# Fitting a minibinder to holo-[acyl-carrier-protein] synthase

This site on a gammaproteobacterial holo-[acyl-carrier-protein] synthase mixes a hydrophobic patch with many arginines and a few acidic residues. A binder has to cover the nonpolar surface while accommodating charges of both signs. All structures and binding effects here are computed, not measured, and may be mistaken.

Target sequence: MIVGLGNDLIRVSRIERVLARHGQRFIDRLLTDEERATLPAGARRANRMAKSFAAKEALVKALGCGFRDIDHRDCGVGRSEIGAPSLRFSPAVQALLRQRGISRTHLALTDDGDWVLATVILERD

Starting binder, 75 residues: DEEDFRIEASFLAKGIARVLEENRGNPDLTAKEFVEKLDEEIDLDESEIDFLLENLAGADNYSAIASYIYRVLSR

A model of the two together, with the target as the first chain:
Amino acid sequence: MIVGLGNDLIRVSRIERVLARHGQRFIDRLLTDEERATLPAGARRANRMAKSFAAKEALVKALGCGFRDIDHRDCGVGRSEIGAPSLRFSPAVQALLRQRGISRTHLALTDDGDWVLATVILERD
Amino acid sequence: DEEDFRIEASFLAKGIARVLEENRGNPDLTAKEFVEKLDEEIDLDESEIDFLLENLAGADNYSAIASYIYRVLSR
Repeated sequence: MIVGLGNDLIRVSRIERVLARHGQRFIDRLLTDEERATLPAGARRANRMAKSFAAKEALVKALGCGFRDIDHRDCGVGRSEIGAPSLRFSPAVQALLRQRGISRTHLALTDDGDWVLATVILERD
Repeated sequence: DEEDFRIEASFLAKGIARVLEENRGNPDLTAKEFVEKLDEEIDLDESEIDFLLENLAGADNYSAIASYIYRVLSR
């Protein structure tokens, strides 16, 4: 049973502007250690960061909580066994999801030019 | 602009919410005072202070500050 749905649409160029303004401080606030370990250099960096930001925004919209109860580093974008993008959660967010009875999470990411779209679906058994 | 604010302010959401709640009884709260109080809560760096003041320049009281922030962060 679907109990949450969220999306976020963002321009990579906006992420580039924030990154230019704040540098490493922005990277450190947004990305988990796992995400940073695979962060590409150069031009692809901002695209990866935009996908991460959009996924996290989509998650908190699906939960209805904003970043008041979840920090951006409490979740990360990884890959499933079949190579599809997936969300990874800190122990605190795992506990939050269990408390709400959420048993499955789904992440879809797409980009076209400067645009990135993330969609998150939350399911309960 | 508002999209840049949405992105940057999302990282400050806990502190923003706390400062707004603590100052609910002060209708004359200025943007400068708001940013000073937020800096006390979460220790902003200079670029964050400049960014916040730049984006809140048109908000001169509690209601204007809160309305702007809530509208932009809810997108």

Each mutant carries one replacement in the binder and is compared with the parent, the best design so far.

## 1. R6F

The R6F interface is predicted to be far worse than the parent's. Binder R6, in helix 1, forms salt bridges with target D8 and E57, despite lying near target K61. Phenylalanine cannot pair with these acids, and the mutant has no reliable docked position.

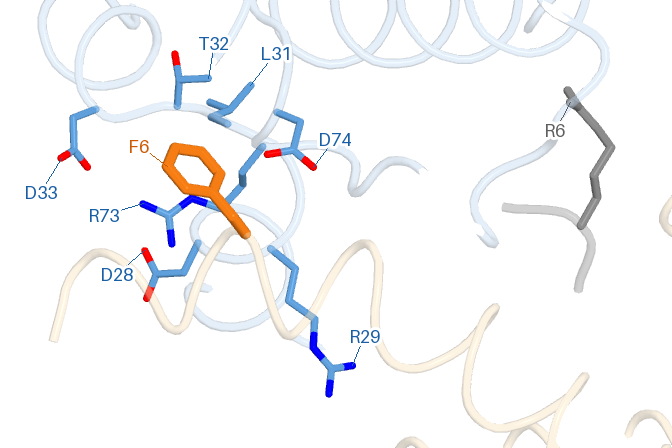
R6F overlaid on the parent's pose near target D28, R29 and R73, with the old side chain gray, the new one orange and target residues blue. In every panel, a dashed line is a polar contact in that particular model; the text counts only contacts that most of the models share.

## 2. E48I

Against the parent, E48I computes as negative for binding. Binder E48, in helix 3, bridges target R25 and R29, whereas isoleucine only grazes target H22. Binder S47 also loses its hydrogen bond to H22. The missing charge is the likely cause.

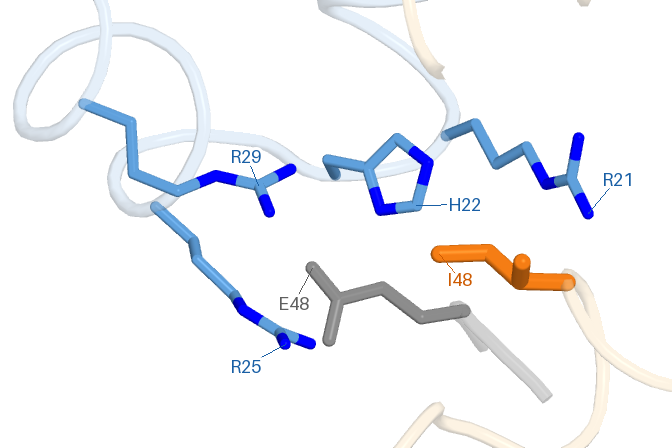
E48I beside target H22, R25 and R29.

## 3. I7K

The I7K mutant is expected to bind much worse. Binder I7, in helix 1, nestles among target I10, I15, V18 and F53. With lysine, no dependable binding mode emerges, probably because burying a charge among these hydrophobic residues is costly.

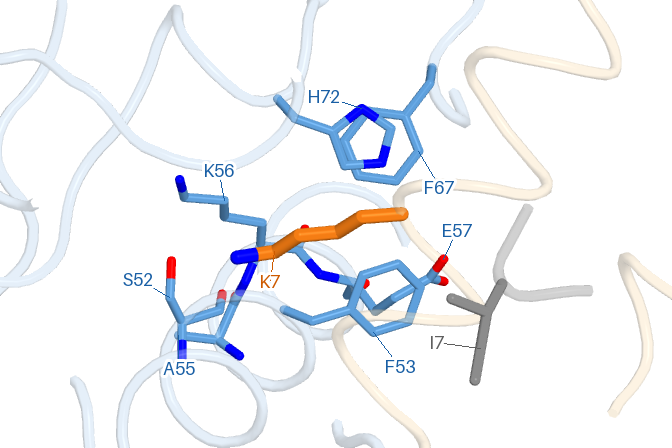
I7K overlaid on the parent's pose, with target F53, K56 and E57.

## 4. R6E

When R6E enters the parent, predicted binding is greatly weakened. The complex cannot be modelled with confidence. Glutamate gives up both of arginine's salt bridges and would presumably repel target D8 and E57.

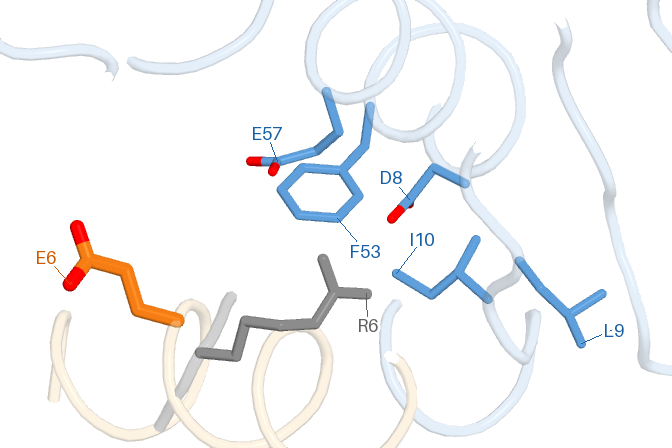
R6E with target D8, I10 and E57.

## 5. E8M

E8M gives a predicted interface better than the parent's. Binder E8, in helix 1, lies against target V18, R21 and H22, with a salt bridge to R21 and a hydrogen bond to H22. Methionine keeps only the packing on V18 and H22. A nonpolar chain may suit that surface better, although contacts also shift elsewhere: binder F51 gains H22 and R6 loses target D8. E8M is carried forward.

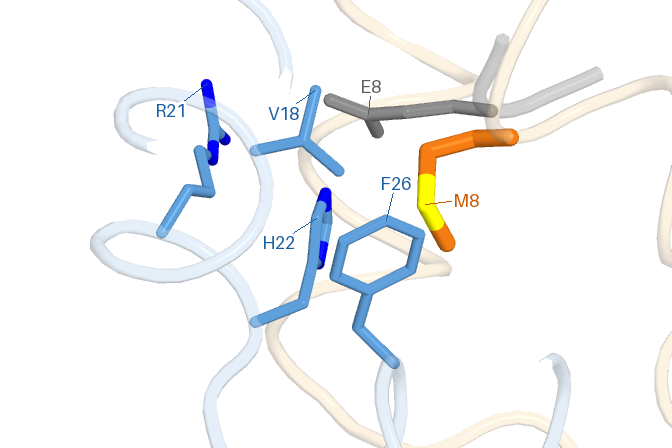
E8M beside target V18, R21 and H22.

## 6. D4E

Compared with the parent, D4E is positive for computed binding. Binder D4, in helix 1, pairs with target R14 and R17 and touches V18. Glutamate drops the R14 bridge but keeps the rest and adds packing against R17, plausibly through its extra methylene. Binder R6 also regains target D8. D4E joins the parent.

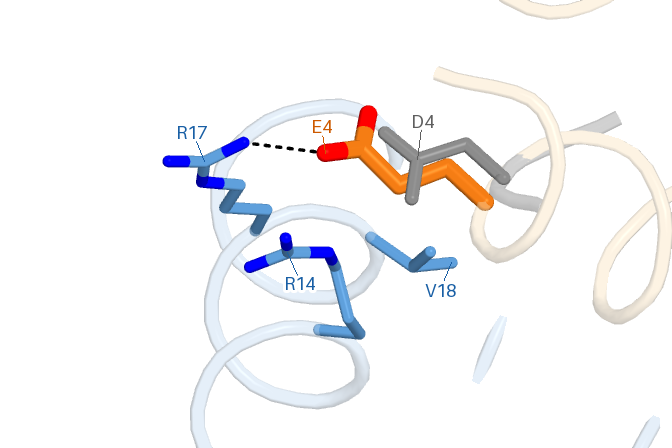
D4E with target R14, R17 and V18.

## 7. E48A

The prediction for E48A is much poorer binding. Alanine loses the bridges to target R25 and R29 and only brushes H22. Binder D45 picks up a salt bridge with R25, which apparently does not compensate.

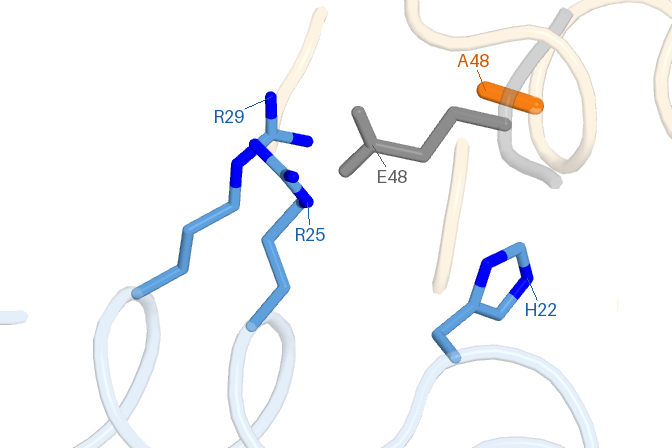
E48A near target H22, R25 and R29.

## 8. R75M

With R75M introduced, modelled binding is essentially unchanged. The binder's C-terminal residue hydrogen-bonds to target K61 through the backbone in both versions, so the side chain seems to matter little. The parent keeps R75.

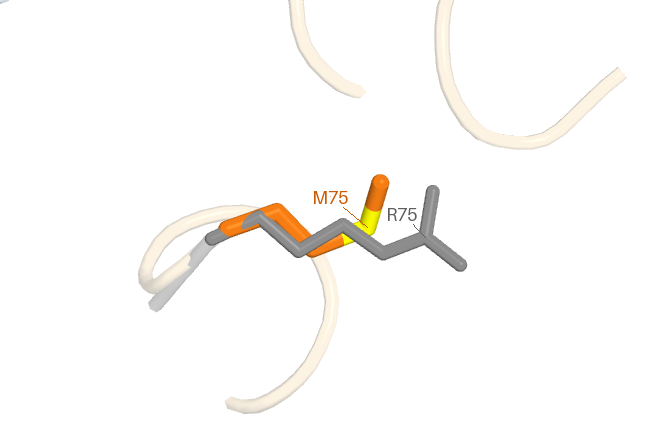
R75M, with no target residue close enough to draw.

## 9. E48Q

The E48Q interface is predicted to fall far below the parent's. Glutamine retains glutamate's approximate shape, but a hydrogen bond to target R29 replaces both salt bridges. Binder D45 now pairs with R29, without rescuing the mutant. Together with isoleucine and alanine, this points to a need for negative charge here.

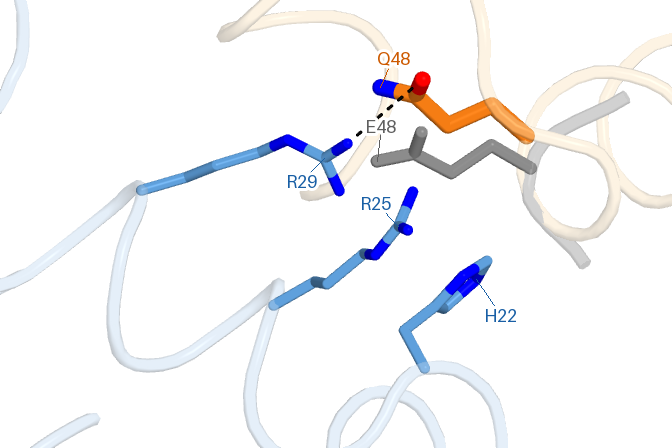
E48Q alongside target H22, R25 and R29.

## 10. F11L

F11L computes as favorable for binding relative to the parent. Binder F11, in helix 1, contacts target F26, R29, L30, F53 and H72, and leucine keeps all but F53. The smaller side chain may let the helix seat better: binder S10 gains a hydrogen bond to target E57 and L12 reaches R29, though S10 and A13 leave target F67. F11L is retained.

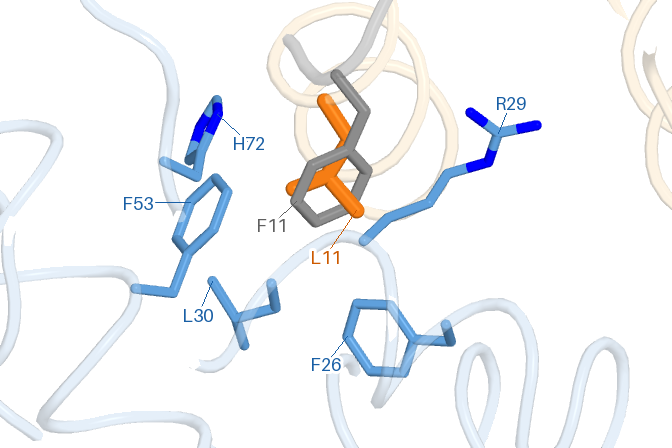
F11L among target F26, R29, L30, F53 and H72.

## 11. L44M

The L44M mutant is expected to bind about as well as the parent. Either side chain at this binder loop position only skims target R25 and R29. A new backbone hydrogen bond from binder D43 to R29 brings no evident benefit, and L44 stays.

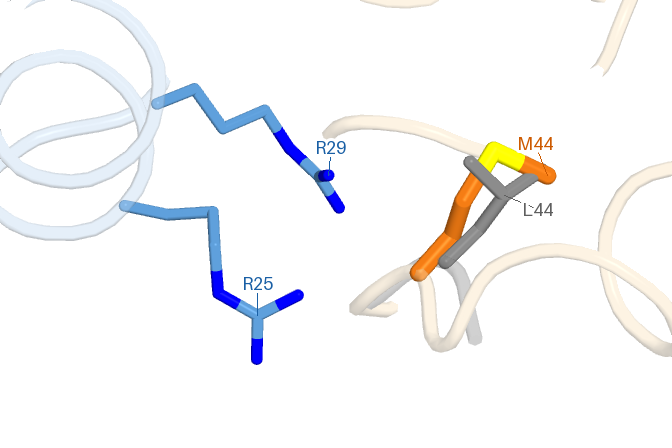
L44M near target R25 and R29.

## 12. D45S

Introducing D45S leaves predicted binding much the same. In the parent, this loop aspartate rests against target R25 without a salt bridge, and serine hardly reaches it. The contact appears dispensable, and the replacement is not adopted.

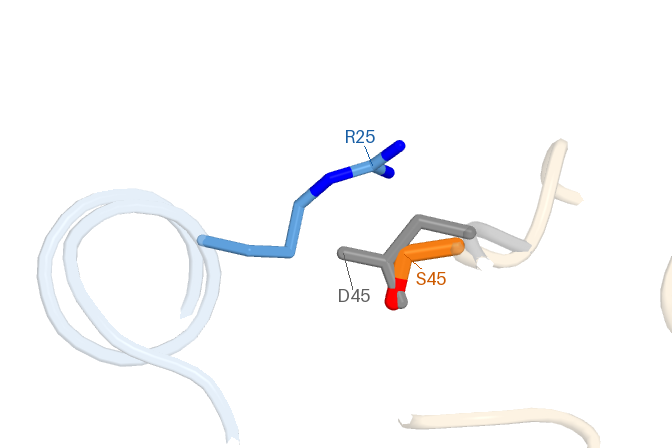
D45S beside target R25.

## 13. R6N

R6N is predicted to give a much worse interface than the parent. Short, neutral asparagine loses target D8 and E57 and makes only glancing contact with target R14. With aromatic, acidic and neutral polar replacements all faring badly, this position seems to need a long, positive side chain.

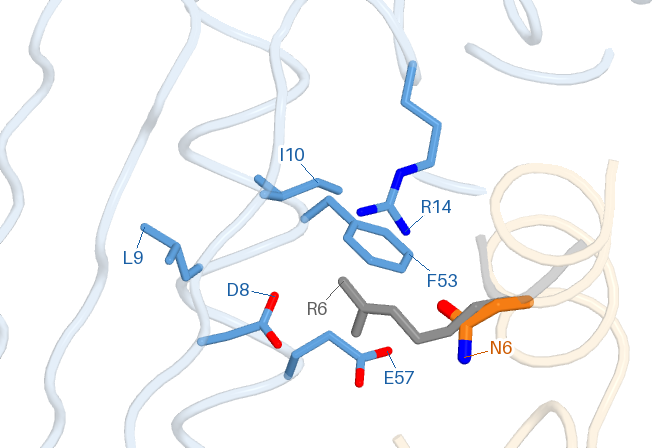
R6N with target D8, R14 and E57.

## 14. I7V

Set against the parent, I7V is flat for computed binding. Valine keeps target I15, V18, F26 and F53 but loses I10 and R14, while binder E3 moves onto I10. Given the lysine result, hydrophobicity appears to matter more than exact size. The parent keeps I7.

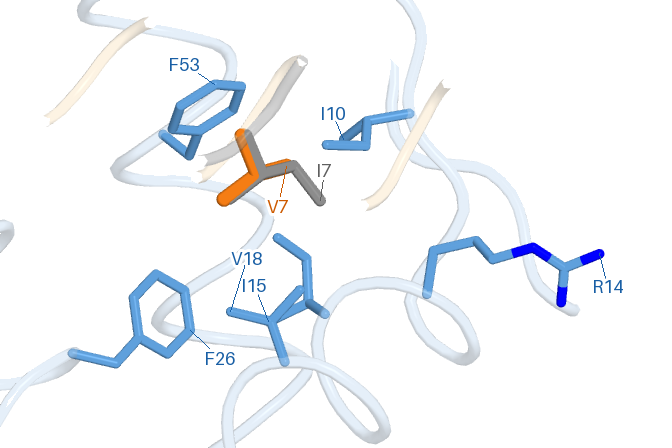
I7V among target I10, I15, V18, F26 and F53.

## 15. S10F

The model has S10F binding worse than the parent. Binder S10, in helix 1, touches target F53 and hydrogen-bonds to E57 and H72. Phenylalanine contacts all three, plus target K56 and F67, but forms neither bond. The added packing probably cannot repay covering polar groups without a partner.

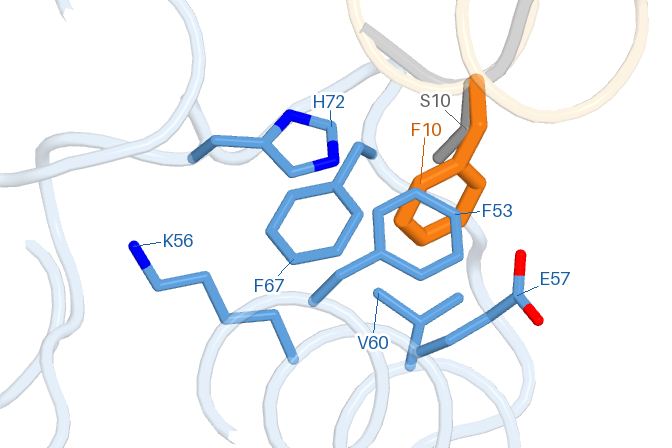
S10F with target F53, K56, E57, F67 and H72.

## 16. L11P

When L11P is placed in the parent, predicted binding drops sharply. Leucine's packing on target F26, R29, L30 and H72 gives way to a complex with no trustworthy arrangement. Proline lacks a backbone NH and likely distorts helix 1, which carries most of the interface.

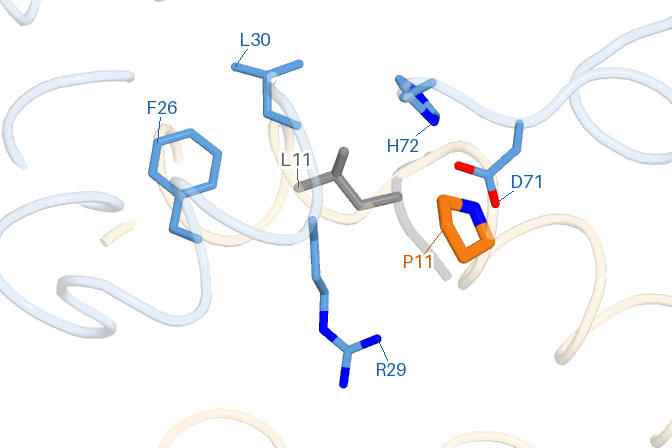
L11P overlaid on the parent's pose, with target F26, R29, L30 and H72.

## 17. K14R

The K14R interface is predicted to be about equal to the parent's. Binder K14, in helix 1, leans on target loop residue R68, while arginine hydrogen-bonds to that residue's backbone. The exchange looks even, and K14 stays.

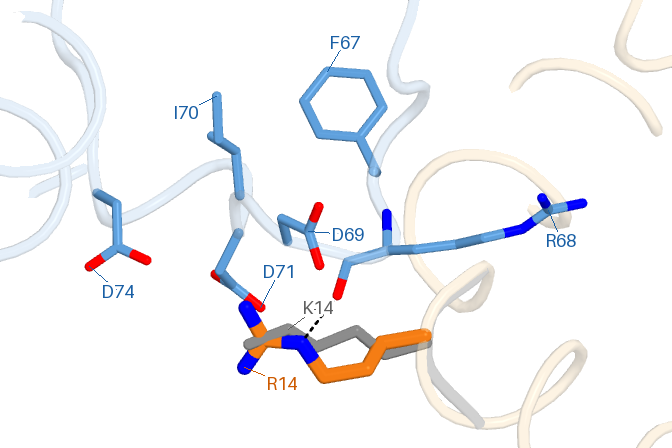
K14R beside target F67, R68 and D71.

## The resulting design

The best design is D4E + E8M + F11L, predicted to bind far better than the starting binder, with a confidently modelled interface.

Final sequence: DEEEFRIMASLLAKGIARVLEENRGNPDLTAKEFVEKLDEEIDLDESEIDFLLENLAGADNYSAIASYIYRVLSR

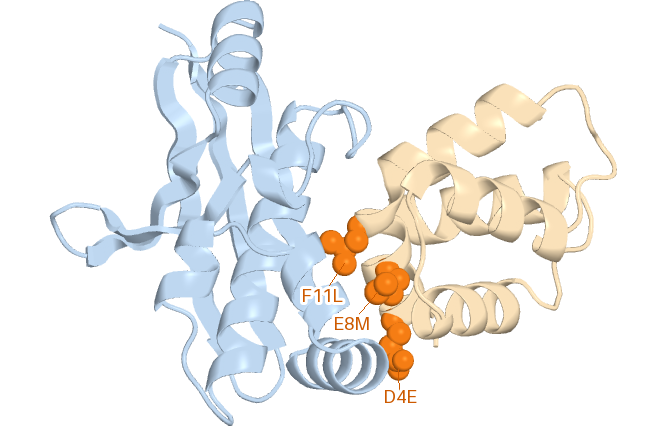
The final complex, target pale blue and binder pale orange, with the side chains of D4E + E8M + F11L as orange spheres.

## What this target wants

The predictions favor a binder helix 1 with aliphatic side chains on the hydrophobic patch: isoleucine or valine at position 7, methionine over glutamate at 8, and leucine over phenylalanine at 11. Around these, they favor binder R6 pairing with target D8 and E57, and a small hydrogen-bonding serine at 10. Glutamate is preferred at binder position 4, against target R17, and at 48, against target R25 and R29.

Binder positions 14, 44, 45 and 75 tolerate the replacements tried. The computed results argue against removing the charge at 6 or 48, burying lysine at 7, placing a bulky ring at 10, or interrupting the helix with proline at 11.